User: What surface does the nanobody cover on this target, the ribonuclease P protein component from unclassified Elusimicrobiota?

Target sequence: MKKFSFPGSARLRGRKIFEFVFDKGTKVSTRDLVMWFCLPGSETAADTRPASRGSGGRTAEMGLVVSKKTGGAVRRNRLKRLMREAFRLSKAALTDGTRIIVYPKAGCGIKNLSDARNAMNAVWARAKIKKC

Starting nanobody: QVKLEESGGGLVQAGGSLRLSCAASGRTSSIFGMGWFRQTPGKERELVAAIFIDEGETHYADSVKGRFTISRDNAKSTVYLQMNSLKPEDTAVYYCAARLLEGLSPYWGPGTQVTVSS

The two are predicted to dock like this:
């Protein structure tokens, strides 16, 4: 029996993800999603900042941005829940330490968990960020 | 392309307030997020605050929570950083940044100096 889960919208990890999106993220798009991503160790070779990070995390992390253009509050909240659950179920397929921000497009056809998982798998495949 | 122009920096005593503005011009319709970074000489830029334009969701560095507020003009591609209870540690060059749905790289403004004297 599951107790409960915490939504990711208030997580402190989101700040580091947003910082990377504004500075270093690589963009990819599919029909339903825009995604920015950073692989572990993907900083440029010219970036010689002091070593201040711990070891790479084992699990990929996602920030999620849902535009008001996707619908009203009920639709947006449902879309957030679907996308977060799809990520939780699928993130083991991503290279450990991968960081992504996902932006569902206006007019995307995501209606249920299966749609959300399919949309994520498609954009992840295009970005070539899944494990072998 | 997008141009960013910061304003509102300057010298202020500790405990005081400043309001920074960042005006975006050009092809601004696909900006999905804007934010403020700051940098002191010899250190990496750090995120101060960010806002997602359509959603209005905001994020803050722990060091500025409760003191700084990011907001935007509803009708314009302009974001603001209200900085209250300023400390000497807040002294830095503040850069506005924008991420677009199109394009590969963020846009950065030229920066504005904020100096907080004790």

Expert: The site combines helical residues, including Phe18, Val21 and Phe22, with strand residues such as Lys27, Trp36, Val65 and Tyr103. Numbering is sequential along each chain, with no antibody scheme. All structures and outcomes here are computed, not measured. The starting nanobody, our first parent sequence, has no reliably predicted pose.

User: What does G33K+D54T do, in CDR1 and CDR2?

Expert: It underperforms in silico and is dropped. The pair makes the binder more positive, but neither sequence docks convincingly, so contacts cannot explain the result.

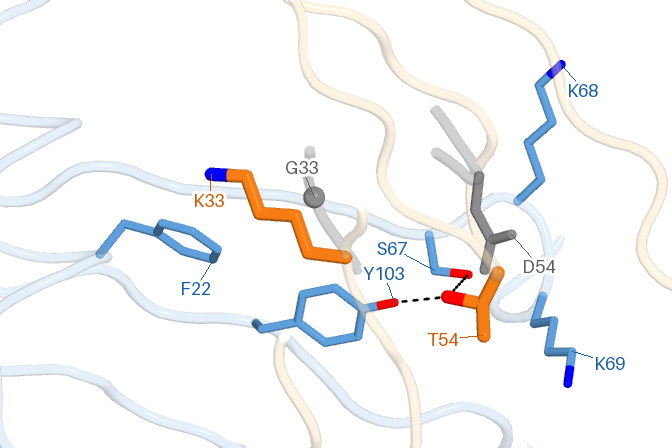
G33K+D54T near target Phe22, Lys68 and Lys69, with old side chains gray, new ones orange and target residues blue. Each close-up shows one of several predicted models, with close polar atoms joined by dashes; the text counts only contacts that most of the models share.

User: And A50F, in CDR2?

Expert: The prediction is essentially unchanged, so the parent sequence stays. With the pose still uncertain, this says little about the room for a ring there.

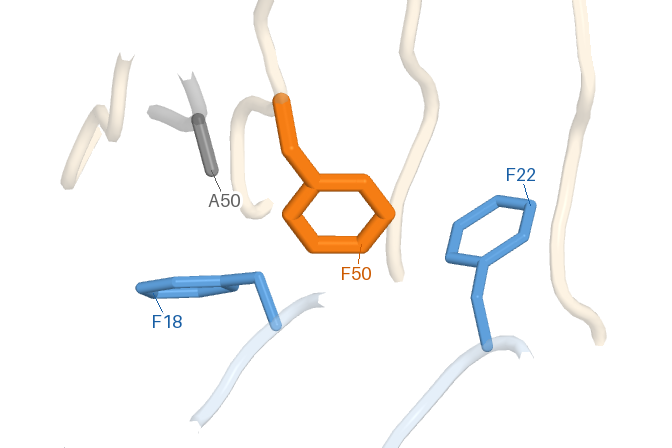
A50F with target Phe18 and Phe22.

User: What about R99D, in CDR3?

Expert: The modelled interface improves, and the mutation is kept. A defined pose emerges, with Asp99 against target Val21 and Phe22. Replacing a positive charge with a negative one plausibly suits this lysine-rich surface.

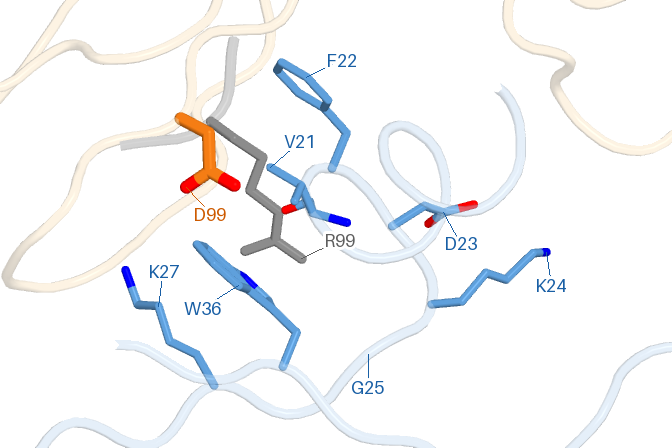
R99D with target Val21, Phe22, Lys27 and Trp36.

User: Next, G33A+L104P?

Expert: This variant outperforms in silico and becomes the parent sequence. In CDR1, Gly33 only grazes target Phe22, whereas alanine's methyl rests against it. CDR3 position 104 makes no stable target contact either way, though proline may stiffen the loop. Either mutation could be responsible.

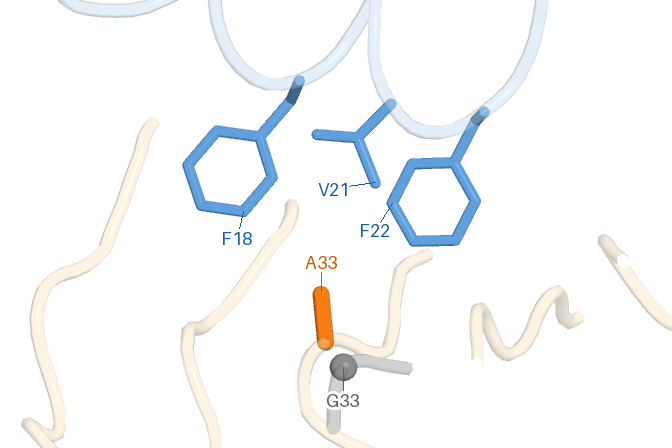
G33A with target Phe18, Val21 and Phe22.

User: How does A33V+F52L fare?

Expert: Predicted binding holds level, and neither mutation is adopted. Val33 reaches target Phe18 as well as Phe22, while in CDR2, Leu52 keeps phenylalanine's contact with Phe18 but loses target Val65. Binder Asp99 also forms a salt bridge with target Lys27. Gains and losses may cancel.

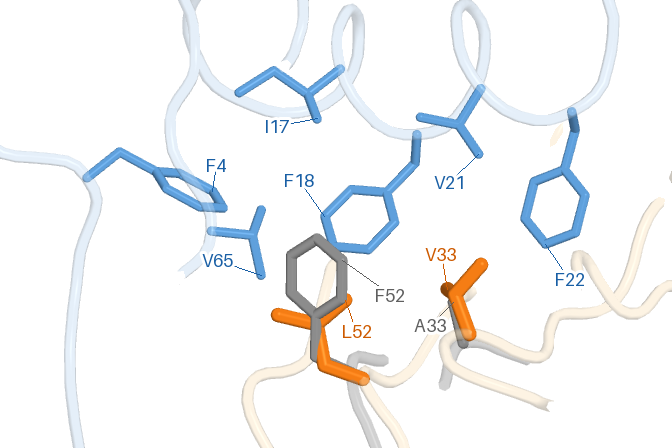
A33V+F52L with target Phe18, Phe22 and Val65.

User: And D99Y+P104L, both in CDR3?

Expert: The pair is predicted to weaken binding and is discarded. Tyr99 hydrogen-bonds to the backbone of target Phe22 but leaves Val21, and Leu104 brushes target Lys27. Binder Ala97 and Pro106 lose Phe22, and Ser105 loses its hydrogen bond to Lys27. The loop seems to shift, at a cost that new CDR2 contacts do not repay.

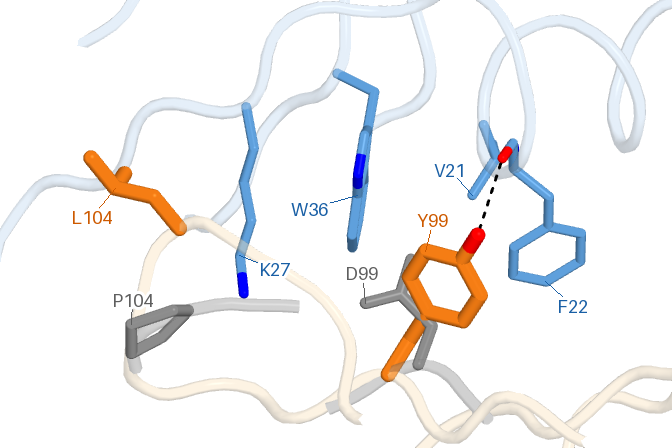
D99Y+P104L with target Val21, Phe22 and Lys27.

User: What happens with G103S, in the same loop?

Expert: The modelled interface is neither better nor worse, so glycine stays. Both residues hydrogen-bond to target Lys27 through the backbone, which needs no particular side chain. Lys27 gains the salt bridge with binder Asp99 but loses its bond to binder Ser105.

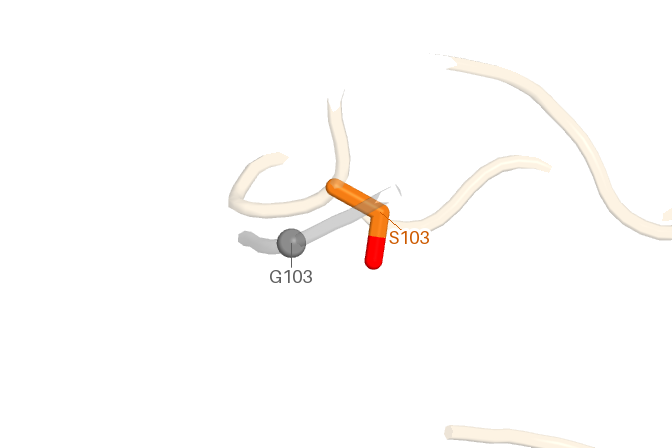
G103S, with no target residue near enough to draw.

User: How about G35T+A98Q, in CDR1 and CDR3?

Expert: The modelled interface deteriorates, leaving the parent sequence in place. Thr35 presses on target Phe22, which glycine only skims, while position 98 remains at that ring's fringe. Binder Asp99 gains polar contacts with target Lys27 and Trp36, though Ser105 loses Lys27. Crowding is possible, but the contacts give no clear cause.

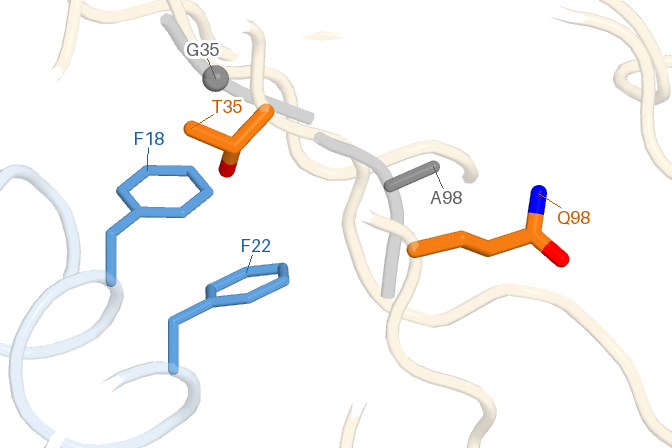
G35T+A98Q with target Phe18 and Phe22.

User: What does F52L do alone?

Expert: It is predicted to strengthen binding and is carried forward. Leu52 again keeps target Phe18 and gives up Val65, so the smaller, more flexible side chain may simply fit better. This suggests that Val33 offsets the benefit in the earlier pair.

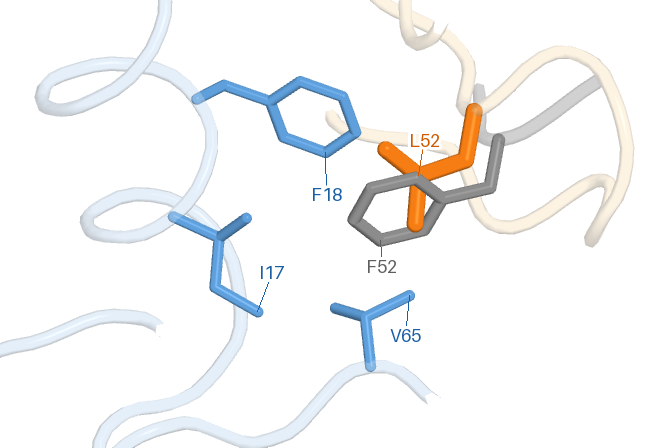
F52L with target Ile17, Phe18 and Val65.

User: And G103P?

Expert: Proline underperforms in silico and is rejected. The backbone hydrogen bond to target Lys27 gives way to a glancing touch, although binder Asp99 gains its salt bridge. Unlike glycine and serine, proline has no amide hydrogen and tightly restricts the backbone, either of which could explain the loss.

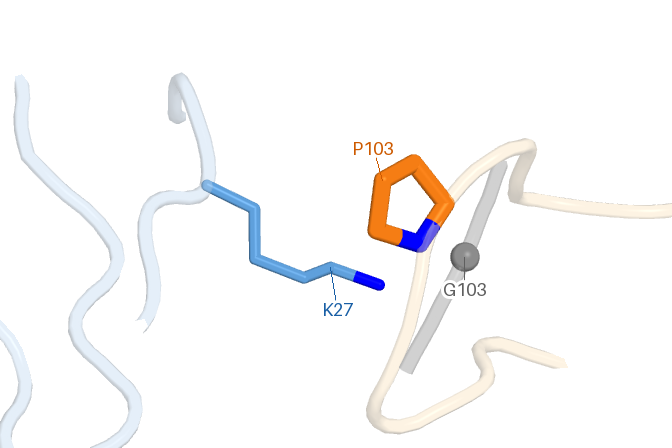
G103P with target Lys27.

User: What comes of I53W+G103S?

Expert: Together they improve the modelled interface, giving a new parent sequence. CDR2 position 53 has no lasting target contact before or after, and Ser103 preserves the backbone bond to target Lys27. That lysine gains a backbone bond from binder Leu101 and the Asp99 salt bridge, while losing Ser105; Asp99 also leaves target Phe22. G103S alone is neutral in an earlier parent sequence, so Trp53 may help indirectly, but it is never tested separately.

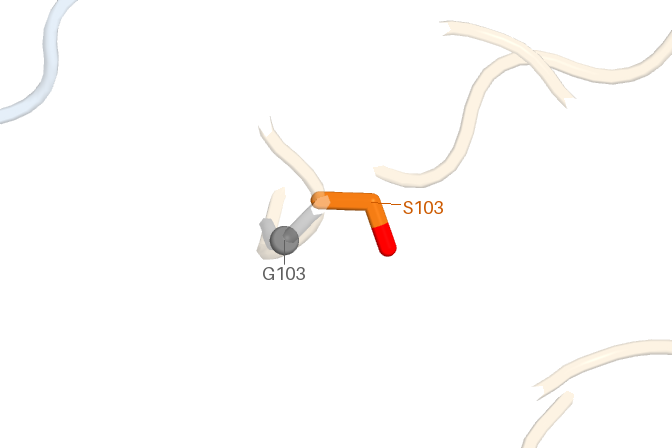
G103S, with no target residue within drawing range.

User: What about A50V?

Expert: Valine is predicted to weaken binding, so alanine remains. Ala50 lies against target Phe18, and Val50 touches Phe22 too. Despite the added contact, a branched side chain may be too bulky in this pose.

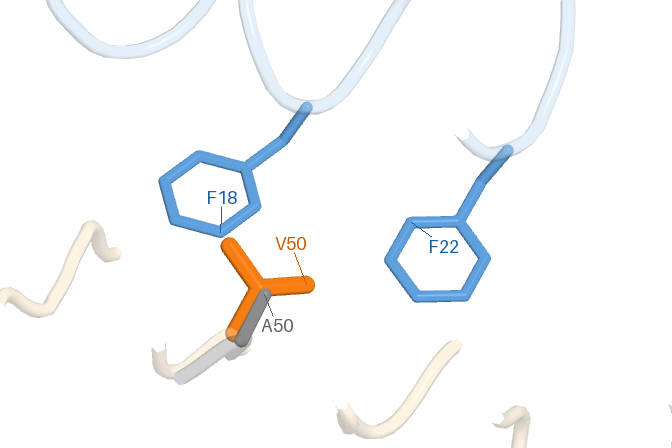
A50V with target Phe18 and Phe22.

User: And F32I+A33V, in CDR1?

Expert: The modelled interface deteriorates sharply, and both are dropped. Phe32 spans target Val21, Trp36, Val65 and Tyr103, whereas isoleucine reaches only the aromatics. Val33 adds Val21 to alanine's Phe18 and Phe22. Losing the broad ring is a likely cost, though valine may share the blame.

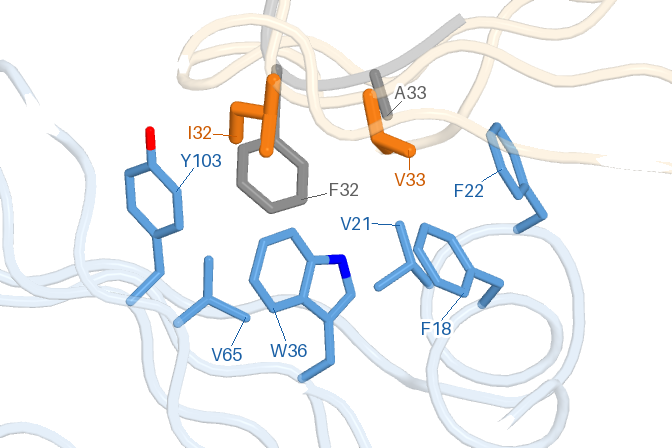
F32I+A33V with target Val21, Trp36, Val65 and Tyr103.

User: How does L52I+L101I compare?

Expert: It underperforms in silico, so both leucines stay. Ile52 still meets target Phe18, but binder Ala33 loses that ring. In CDR3, Ile101 keeps the backbone bond to target Lys27 and the contact with target Tyr103, yet misses Val34. Branching nearer the backbone may spoil the fit at either position.

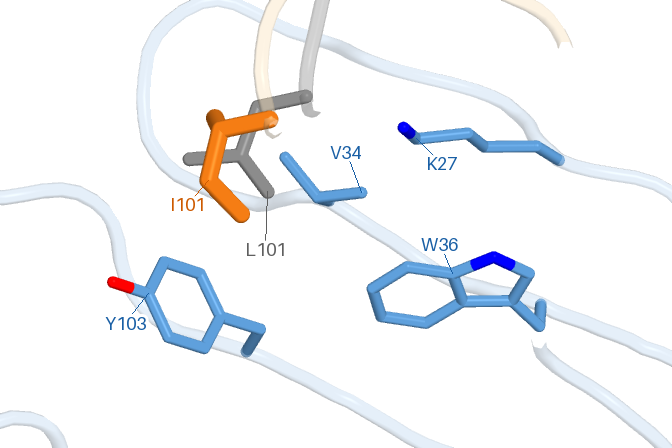
L101I with target Lys27, Val34 and Tyr103.

User: What of E55Y+P106W, in CDR2 and CDR3?

Expert: This pair is predicted to weaken binding greatly and is set aside. Glu55 skims target residues 65 to 68; tyrosine settles on Val65. Trp106 meets target Phe22, as proline does. However, binder Phe32 loses Val65, Ala33 loses Phe18 and Ala97 loses Phe22, while binder Lys65 nears the like-charged target Arg15. The added bulk may displace the binder.

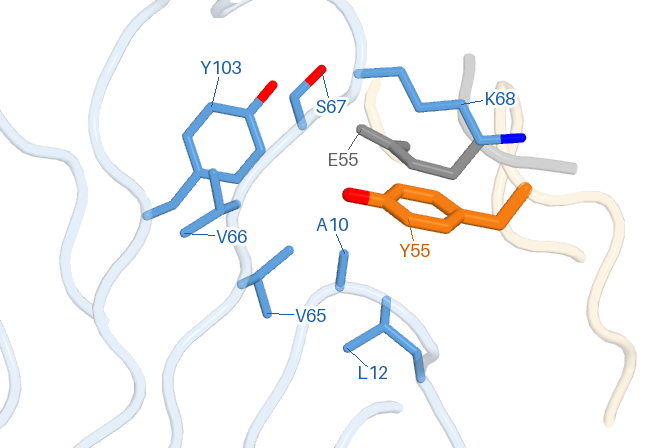
E55Y with target Val65, Val66, Ser67 and Lys68.

User: And F32Y+L52F?

Expert: It underperforms by a wide margin in silico and is not kept. Tyr32 retains target Val21, Trp36 and Tyr103 but loses Val65, perhaps because its hydroxyl suits that nonpolar spot poorly. Phe52 adds target Ile17 to Phe18, yet undoes a favorable mutation, so tyrosine cannot take all the blame.

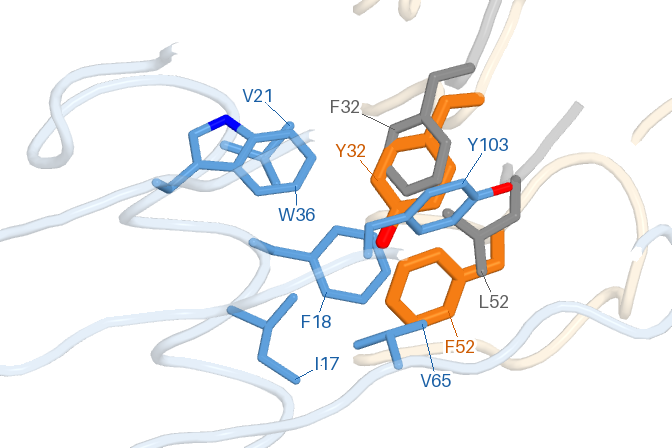
F32Y+L52F with target Ile17, Phe18, Trp36 and Val65.

User: What does D99M do?

Expert: The modelled interface deteriorates, and aspartate stays. Methionine lies against target Val21, Phe22, Lys27 and Trp36, but cannot form the salt bridge with Lys27. A short acidic side chain appears more useful here than wider nonpolar contact.

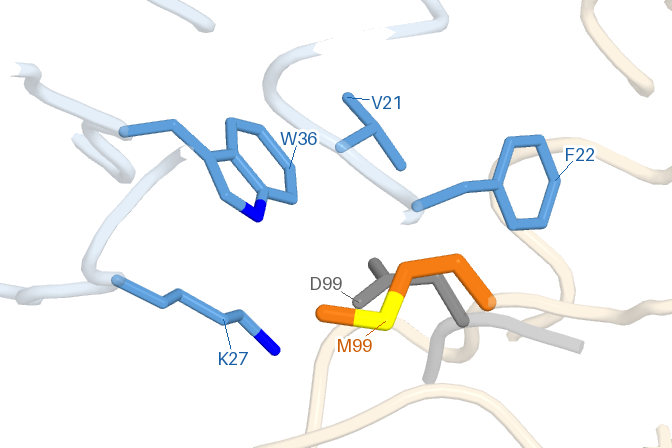
D99M with target Val21, Phe22, Lys27 and Trp36.

User: Which design is best overall?

Expert: The one carrying G33A+F52L+I53W+R99D+G103S+L104P. It far outperforms the start in silico, with a confidently predicted interface.

Final sequence: QVKLEESGGGLVQAGGSLRLSCAASGRTSSIFAMGWFRQTPGKERELVAAILWDEGETHYADSVKGRFTISRDNAKSTVYLQMNSLKPEDTAVYYCAADLLESPSPYWGPGTQVTVSS

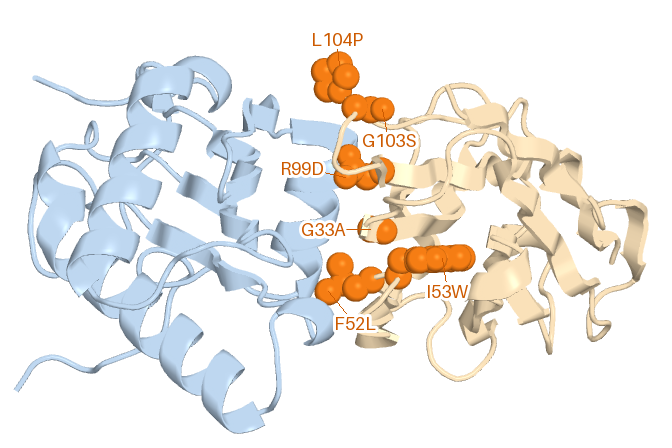
The final complex, target pale blue and binder pale orange, with side chains that differ from the start as orange spheres.

User: So what does this target want from a binder?

Expert: The predictions favor compact nonpolar side chains around target Phe18 and Phe22: alanine at binder positions 33 and 50, and leucine at 52. Binder Phe37, Ala97 and Pro106 also cover Phe22, while His59 meets target Arg15 and Phe18. Phenylalanine is favored at binder position 32, spanning target Val21, Trp36, Val65 and Tyr103, and leucine at 101, reaching target Val34 and Tyr103.

Binder Asp99 and Asp54 pair with target Lys27 and Lys69 respectively, and the backbone of binder Leu100, Leu101 and Ser103 hydrogen-bonds to Lys27.

The predictions disfavor proline at binder position 103, losing the acid at 99, and extra bulk at 50 or 52. Every variant replacing binder Phe32 fares far worse, though each carries another mutation. Extra contacts alone often bring no predicted gain.